A tyrosine in a loop of the target, a DUF551 domain-containing protein, is the landmark of this site: side chains from two helices of a 94-residue minibinder gather around it.

Target sequence: MKQTLEEAINEIGGVHPDWDKITCFRIGFKEGARWQAKQSPWISVKERLPEENEFVICRMVSNEAIVGGYIFVSPDGLPCVATLPNFEFDDYGGYVCDMWMPMPKFN

Starting binder sequence: GAEAILKLLLKDPKAVLKAFRNVAQMAQEAGLNKSLAQLNKAIQMLKMGYGRYRKASEGDKDKAIATMLKDIENLQRLVAQFIKDEAERKLRNN

Co-folded model of the target and the binder:
């Protein structure tokens, strides 16, 4: 079970009543960023699906392959992946997704 | 029509799917991201429908065929929409 943000907040130590507000803010910001960096970026399709027509990184249930694609709900109600046209799979099966994450930003 | 495309799909599924993927490739190259997403999803649905047809028992093949016809009709609509969107994009760029 993953730690929630509220649980992480309650475990932050090292705040002292003698510290000024700027110091407390900086520490809180750094600890929040550190906590966030440790979290898995993967989102369960059961929690939420990506925005319509959003290209995302997907994990497929059948083989745990990680592929880029578009998630859609099949007529059977299953969240499936449509890859880019230059990636082909040689079978005619559906590729059910269980986890996805947004494409990383490149700055 | 869709029935003609279905007959071709049943004879040579790779050729038909490749033809639709070529349209998706055109949408990708044109930067029409909405068209690309819609086409890719619809192509995958048709591909999965063919997979179900292959595995269907004799009594269930009619249902699989009906589903593939609906998927082909949707693809034809999306292709027509892509053609309109590409023409409009070219006019705006003039």
């Amino acid at each position: 079970m993953k730690q929630t943000l509220e649980e992480a907040i309650n475990e932050i130590g090292g705040v002292h009543p003698d510290w000024d507000k700027i110091t407390c803010f900086r520490i809180g910001f750094k600890e929040g960023a550190r906590w966030q960096a440790k979290q898995s970026p993967w989102i369960s399709v059961k929690e939420r699906l990506p925005e319509e027509n959003e290209f995302v990184i997907c994990r497929m249930v059948s083989n745990e392959a990680i592929v880029g694609g578009y998630i859609f709900v099949s007529p059977d109600g299953l969240p499936c992946v449509a890859t880019l046209p230059n990636f082909e799979f040689d079978d005619y099966g559906g590729y059910v997704c269980d986890m996805w994450m947004p494409m990383p930003k490149f700055n | 029509g869709a029935e003609a495309i279905l007959k071709l799909l049943l004879k040579d599924p790779k050729a038909v799917l490749k033809a639709f993927r070529n349209v998706a490739q055109m949408a990708q190259e044109a930067g029409l991201n909405k068209s690309l997403a819609q086409l890719n999803k619809a192509i995958q649905m048709l591909k999965m429908g063919y997979g179900r047809y292959r595995k269907a028992s004799e009594g269930d093949k009619d249902k699989a065929i009906a589903t593939m016809l609906k998927d082909i009709e949707n693809l034809q609509r999306l292709v027509a929409q892509f053609i309109k969107d590409e023409a409009e994009r070219k006019l705006r760029n003039n």

All structures and binding outcomes here come from computed models of the complex, not from measurement.

That tyrosine is target Y92, met by binder P13 and L17 on helix 2 and by Y50 and R54 on helix 3. Helix 3 also lies across the target's strand residues Y70, F72, C80 and A82, and both helices touch target P85. Each candidate mutates the parent sequence, meaning the best binder so far.

## Candidate 1: A37P and K41S

Judged against the parent sequence, A37P with K41S confers diminished predicted binding. In the parent's helix 3, A37 rests on target N53 and Y70, while K41 hydrogen-bonds to N53 and lies across Y70, F72 and A82. The mutant has no reliable pose. Proline may distort the helix, and serine may be too short to cover those strands. Neither is kept.

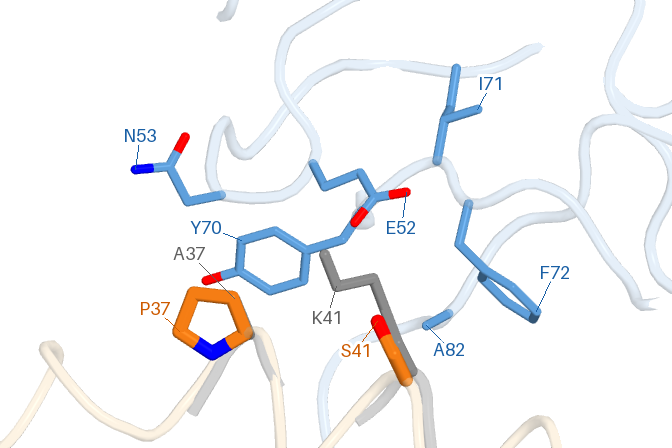
A37P and K41S near target N53, Y70, F72 and A82, with old side chains gray, new ones orange and target residues blue. Throughout, dashed lines are the polar contacts of just the one model drawn; some don't hold up in repeat predictions, and the text doesn't count them.

## Candidate 2: A37S and R52K

Following A37S and R52K, the binder is predicted to bind more strongly. S37 keeps alanine's packing on target N53 and Y70 and adds a hydrogen bond to N53. Farther along helix 3, K52 forms a salt bridge with target D76, which arginine only grazed. Binder N33 gains hydrogen bonds to Y70 and the N53 backbone, although K41 loses its bond to N53 and N40 leaves Y70. Either mutation could account for the gain, and both enter the parent sequence.

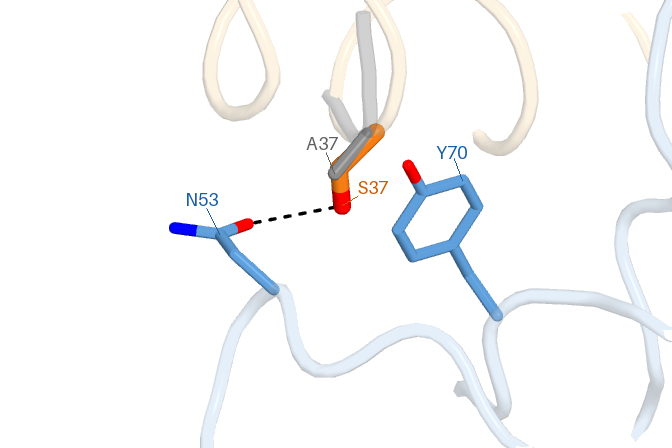
A37S beside target N53 and Y70.

## Candidate 3: K47T and Y50G

K47T and Y50G are evaluated together and badly hurt predicted binding. Both parent residues pack against target Y92 from helix 3, and K47 also hydrogen-bonds to Y95 and the D91 backbone. The mutant cannot be placed with confidence. Removing so much side chain probably uncovers Y92, and glycine may loosen the helix. The pair is dropped.

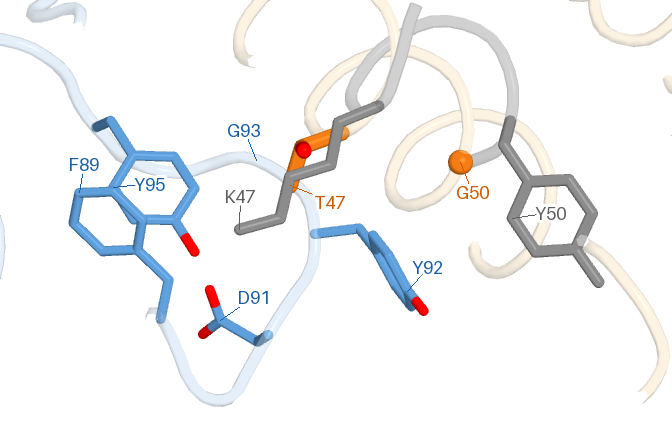
K47T and Y50G near target D91, Y92 and Y95.

## Candidate 4: L17M and N33L

Relative to the parent sequence, L17M with N33L lowers predicted binding. L17 packs on target Y92, and N33, on helix 3, hydrogen-bonds to target Y70 and the N53 backbone. Neither replacement holds a consistent contact. Leucine cannot supply the amide's hydrogen bonds, and flexible methionine may settle less well against the ring. The parent stands.

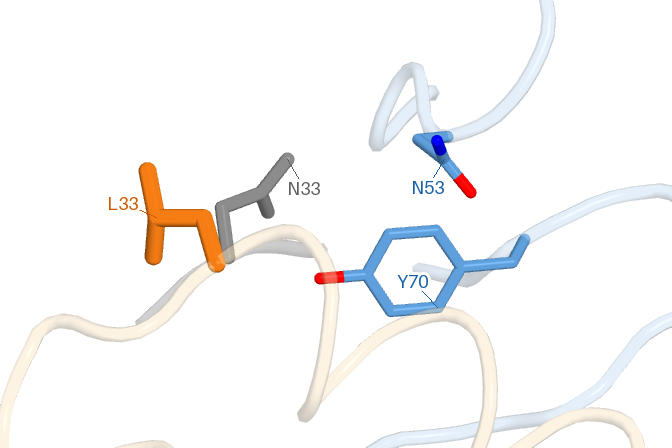
N33L beside target N53 and Y70.

## Candidate 5: K14I

After K14I, the binder is expected to bind more weakly. Both lysine and isoleucine merely brush target Y92 from helix 2, so the local contacts do not explain the result. Elsewhere, binder R21 loses its packing and salt bridge with target E88, and N33 loses its bond to the N53 backbone, suggesting a shifted pose. K14 stays.

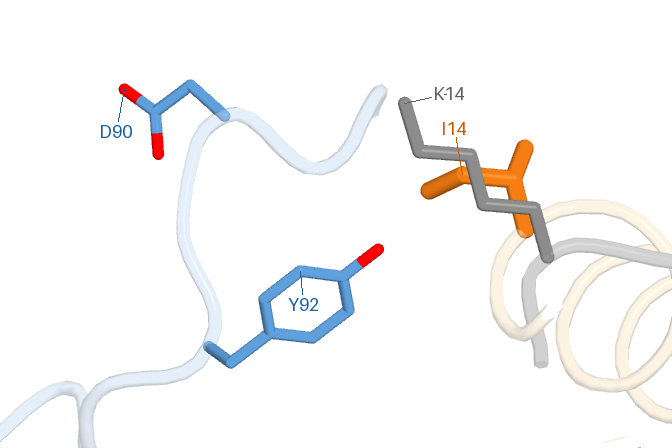
K14I near target D90 and Y92.

## Candidate 6: Q25M and G51L

When evaluated, Q25M with G51L greatly harms predicted binding. In the parent, Q25 on helix 2 leans on target P85, and G51 on helix 3 lies at the fringe of target Y92. No dependable pose emerges for the mutant. Leucine may crowd the loop where glycine leaves room, though its effect cannot be separated from that of Q25M. Both are discarded.

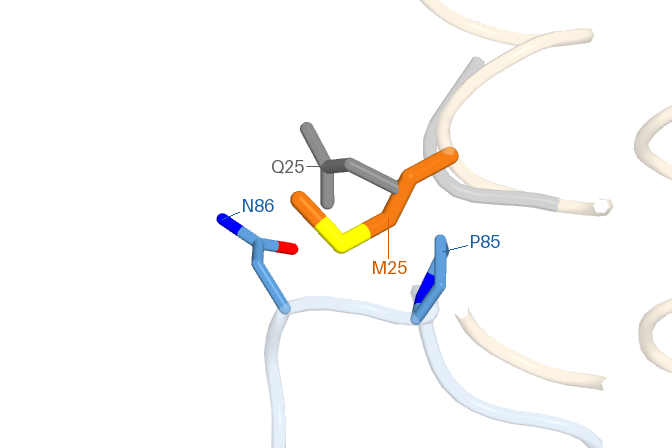
Q25M beside target P85 and N86.

## Candidate 7: R21K and K47L

Judged against the parent sequence, R21K with K47L leaves predicted binding about the same. On helix 2, R21 packs on target P85 and E88 and forms a salt bridge with E88, whereas K21 only skims P85 and F87. L47 still packs on target Y92 but lacks lysine's bonds to D91 and Y95. These polar contacts appear dispensable, unless opposing effects cancel. The parent is retained.

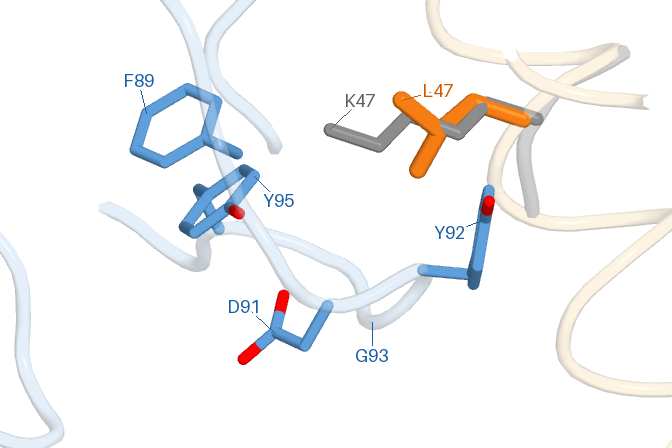
K47L near target D91, Y92 and Y95.

## Candidate 8: Q44E and M45L

Following Q44E and M45L, modelled binding is stronger. These helix 3 neighbours share target F72. E44 keeps contact with F72 and A82 but gives up glutamine's packing on Y95 and its bond to the G93 backbone. L45 covers F72 and P75 as methionine did, perhaps benefiting from being less flexible.

Binder L17 and K47 now reach target F89, and R21 bonds to the F87 backbone, while the R21 contacts with E88 and the K47 bond to Y95 disappear. The gain may come from this resettling, and neither mutation can be credited alone. Both are carried forward.

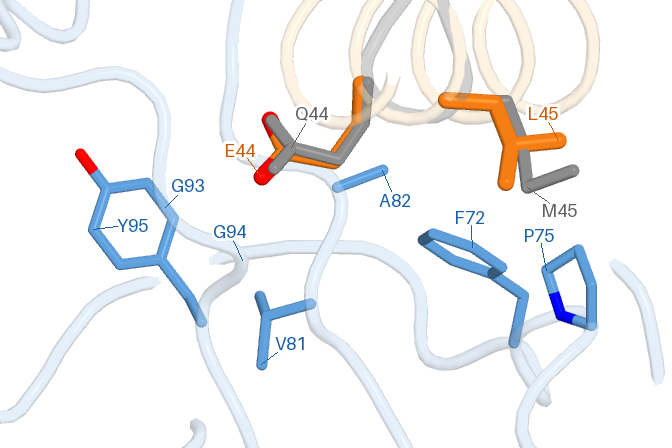
Q44E and M45L near target F72, P75, A82 and Y95.

## Candidate 9: N40S

Evaluated alone, N40S greatly helps predicted binding. In the middle of helix 3, asparagine hydrogen-bonds to the backbone of target T83, while serine only lightly touches Y70, A82 and T83. Binder L36, one turn away, gains packing on target L84. The smaller residue plausibly lets the helix seat more snugly, which may outweigh the lost bond. S40 joins the parent sequence.

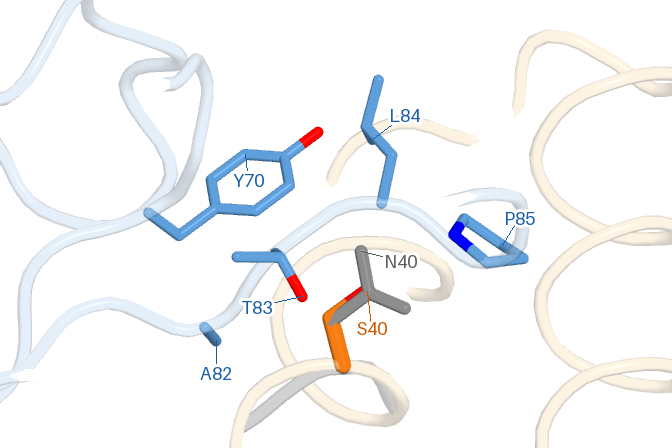
N40S near target Y70, A82, T83 and L84.

## Candidate 10: R21L and K34H

Compared with the parent sequence, R21L with K34H confers weaker predicted binding. R21 now packs on target P85 and hydrogen-bonds to its backbone; leucine preserves only the packing. On helix 3, H34 bonds to target N53, which lysine scarcely reached. Binder Q38 also bonds to N53 and K14 meets F89, but L36 leaves L84. The new contacts apparently fail to offset the losses, and neither mutation is kept.

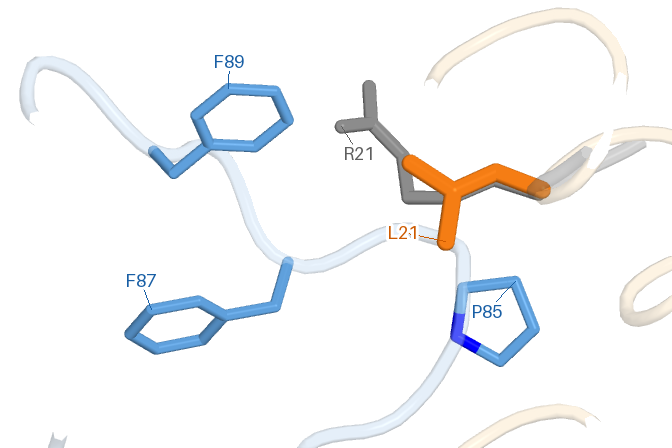
R21L near target P85, F87 and F89.

## Candidate 11: N33Y and Y50I

With N33Y and Y50I, the binder is predicted to bind less well. N33 packs on target Y70 and bonds to it and to the N53 backbone, but the bulkier tyrosine hardly meets Y70. I50 still packs on target Y92. Among other shifts, binder R21 regains E88 but loses its P85 bond, and L17 leaves F89. As with N33L, losing the small amide is a plausible cost. The parent is unchanged.

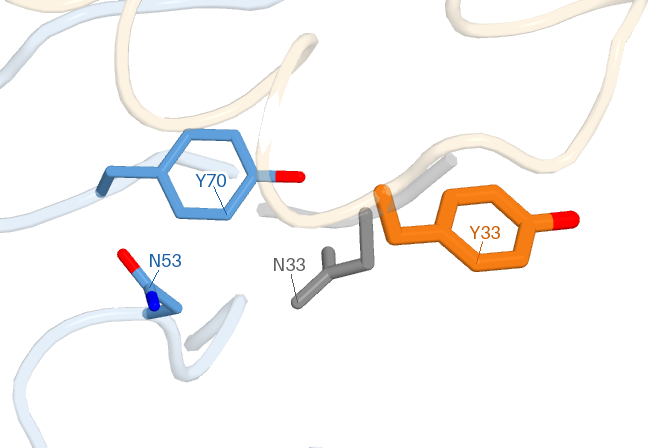
N33Y beside target N53 and Y70.

## Candidate 12: Q25I and Y50K

Evaluation of Q25I with Y50K shows reduced predicted binding. I25 extends its packing from target P85 to N86, but K50 has no lasting contact where tyrosine met target Y92. Binder P13 and L17 also lose Y92, and L17 loses F89. New contacts, including a restored salt bridge from binder R21 to target E88, seem a poor exchange for this aromatic packing. The pair is set aside.

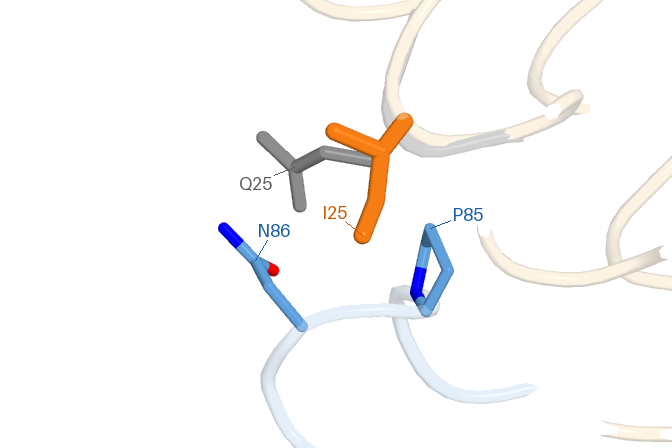
Q25I beside target P85 and N86.

## Candidate 13: R21H and G51S

Against the parent sequence, R21H with G51S confers much weaker predicted binding. H21 packs on target P85 without arginine's backbone bond, and S51 brushes target Y92 and G93. Binder K47 loses the parent's bond to the G93 backbone, and E44 loses the Y95 packing it has in the parent. Even a small side chain at 51 may disturb this loop, but R21H could contribute. Neither advances.

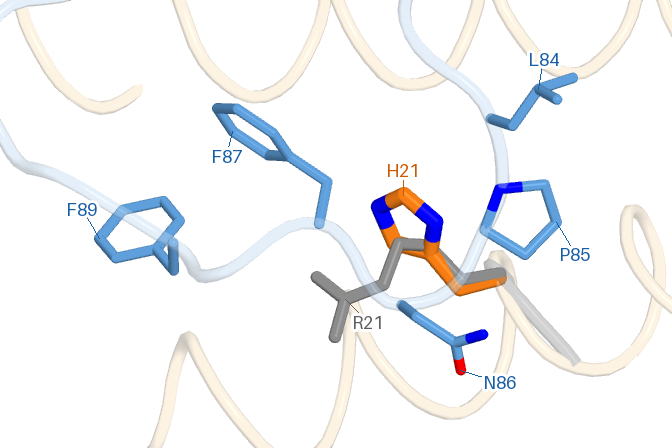
R21H near target P85, F87 and F89.

## Candidate 14: S37D and R54V

Following S37D and R54V, predicted binding falls sharply. In the parent, S37 bonds to target N53 and packs on Y70, and R54 lies against target Y92. The mutant's placement is too uncertain to assign contacts. Aspartate could bring an unfavorable charge near target E52, and valine may be too short to reach Y92. The parent stands.

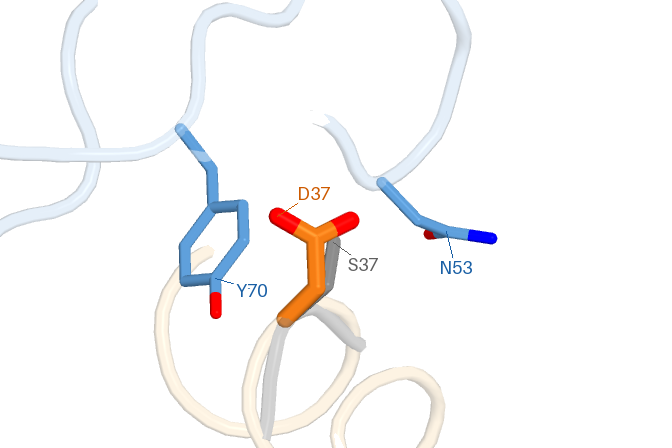
S37D, laid onto the parent's pose, beside target N53 and Y70.

## Candidate 15: K34V and M48Q

Evaluated as a pair, K34V and M48Q severely hurt predicted binding. K34 has only a glancing contact with target N53, whereas M48, on helix 3, packs on target C80 and G94. The mutant yields no trustworthy pose. Putting a polar amide in methionine's largely nonpolar niche is the likelier cause, though this pair cannot isolate it. Both are dropped.

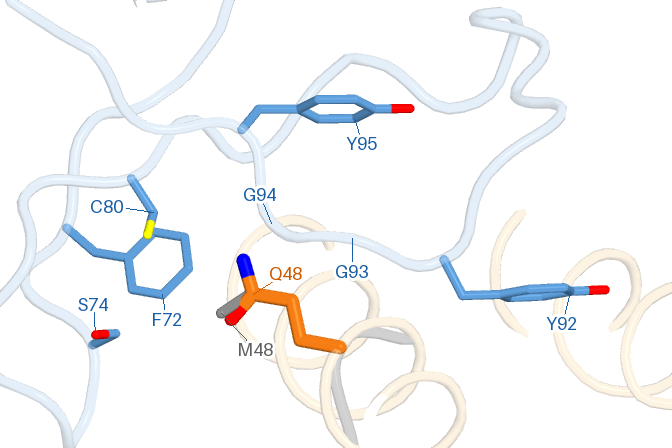
M48Q, laid onto the parent's pose, near target F72, C80 and G94.

## Candidate 16: S37H and K47S

Judged against the parent sequence, S37H with K47S diminishes predicted binding. H37 still packs on target N53 and Y70 and reaches E52, trading the N53 hydrogen bond for one to the E52 backbone. S47 only grazes target Y92, losing lysine's packing on F89 and Y92 and its G93 bond. Binder L17, R21 and N33 also shed contacts. Histidine may be too bulky here, or serine too short. Neither is retained.

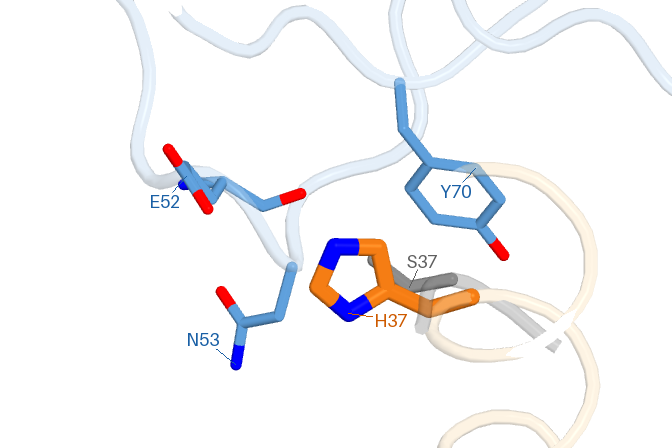
S37H near target E52, N53 and Y70.

## Candidate 17: M48R

After M48R, the binder is expected to bind far more weakly. Methionine fits against target C80 and G94, while the arginine mutant has no convincing pose. This single mutation shows the position's sensitivity directly. Together with M48Q, it suggests that the niche tolerates polar or charged groups poorly. M48 stays.

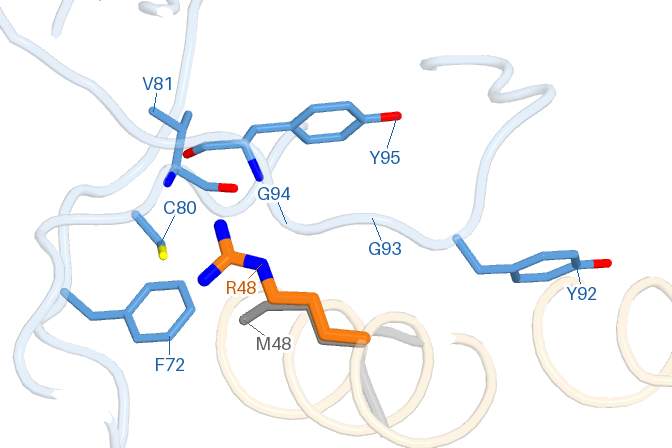
M48R, laid onto the parent's pose, near target F72, C80 and G94.

## Candidate 18: E44W and M48G

On evaluation, E44W with M48G strongly hurts predicted binding. W44 packs on the same target residues as glutamate, F72, A82 and Y95, so its bulk gains no new partner. G48 abandons target C80 and G94 and only skims Y92. Binder L17 loses F89, and K47 loses its G93 bond. Emptying the methionine niche is a likely cost, though tryptophan may add to it. The pair is not kept.

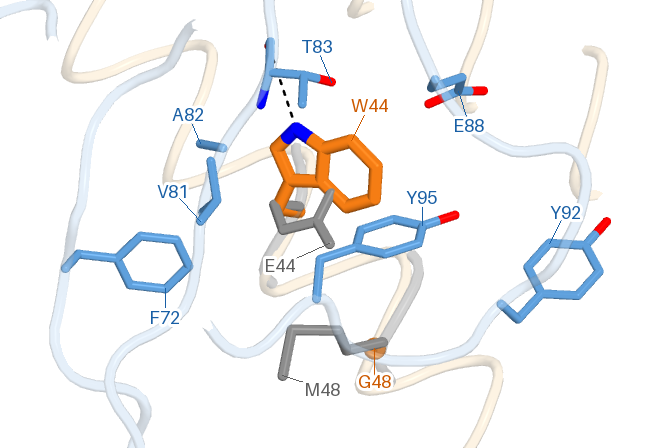
E44W and M48G near target F72, A82, Y92 and Y95.

## What the target wants

The best design is candidate 9, which carries A37S, N40S, Q44E, M45L and R52K. Its modelled interface is confident, and its predicted binding is far better than the starting binder's.

Final binder sequence: GAEAILKLLLKDPKAVLKAFRNVAQMAQEAGLNKSLSQLSKAIELLKMGYGKYRKASEGDKDKAIATMLKDIENLQRLVAQFIKDEAERKLRNN

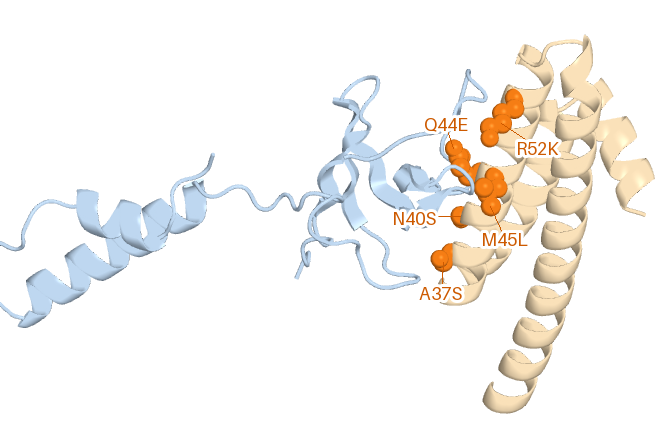
The final complex, with the target pale blue, the binder pale orange and side chains that differ from the start as orange spheres.

The predictions favor a binder that covers the target's aromatic and nonpolar surface closely. Binder P13, L17, K47, Y50 and R54 surround target Y92, with L17 and K47 also reaching F89. Position 47 appears to need enough side chain to pack, and may do without its charge. Binder K41, E44 and L45 cover target F72, while R21, A24, Q25 and L36 meet P85.

The clearest evidence, from single mutations, favors serine over asparagine at binder position 40, methionine over arginine at 48, and lysine over isoleucine at 14. Paired mutations more tentatively support small hydrogen-bonding residues at 33 and 37 facing target N53 and Y70, arginine at 21 for the P85 backbone, glycine at 51, and lysine at 52 opposite target D76.

The models argue against polar residues or glycine at 48, proline, aspartate or bulk at 37, and stripping side chains from around target Y92. They also caution against prizing a hydrogen bond for its own sake, since the largest predicted gain comes from giving one up as packing improves nearby.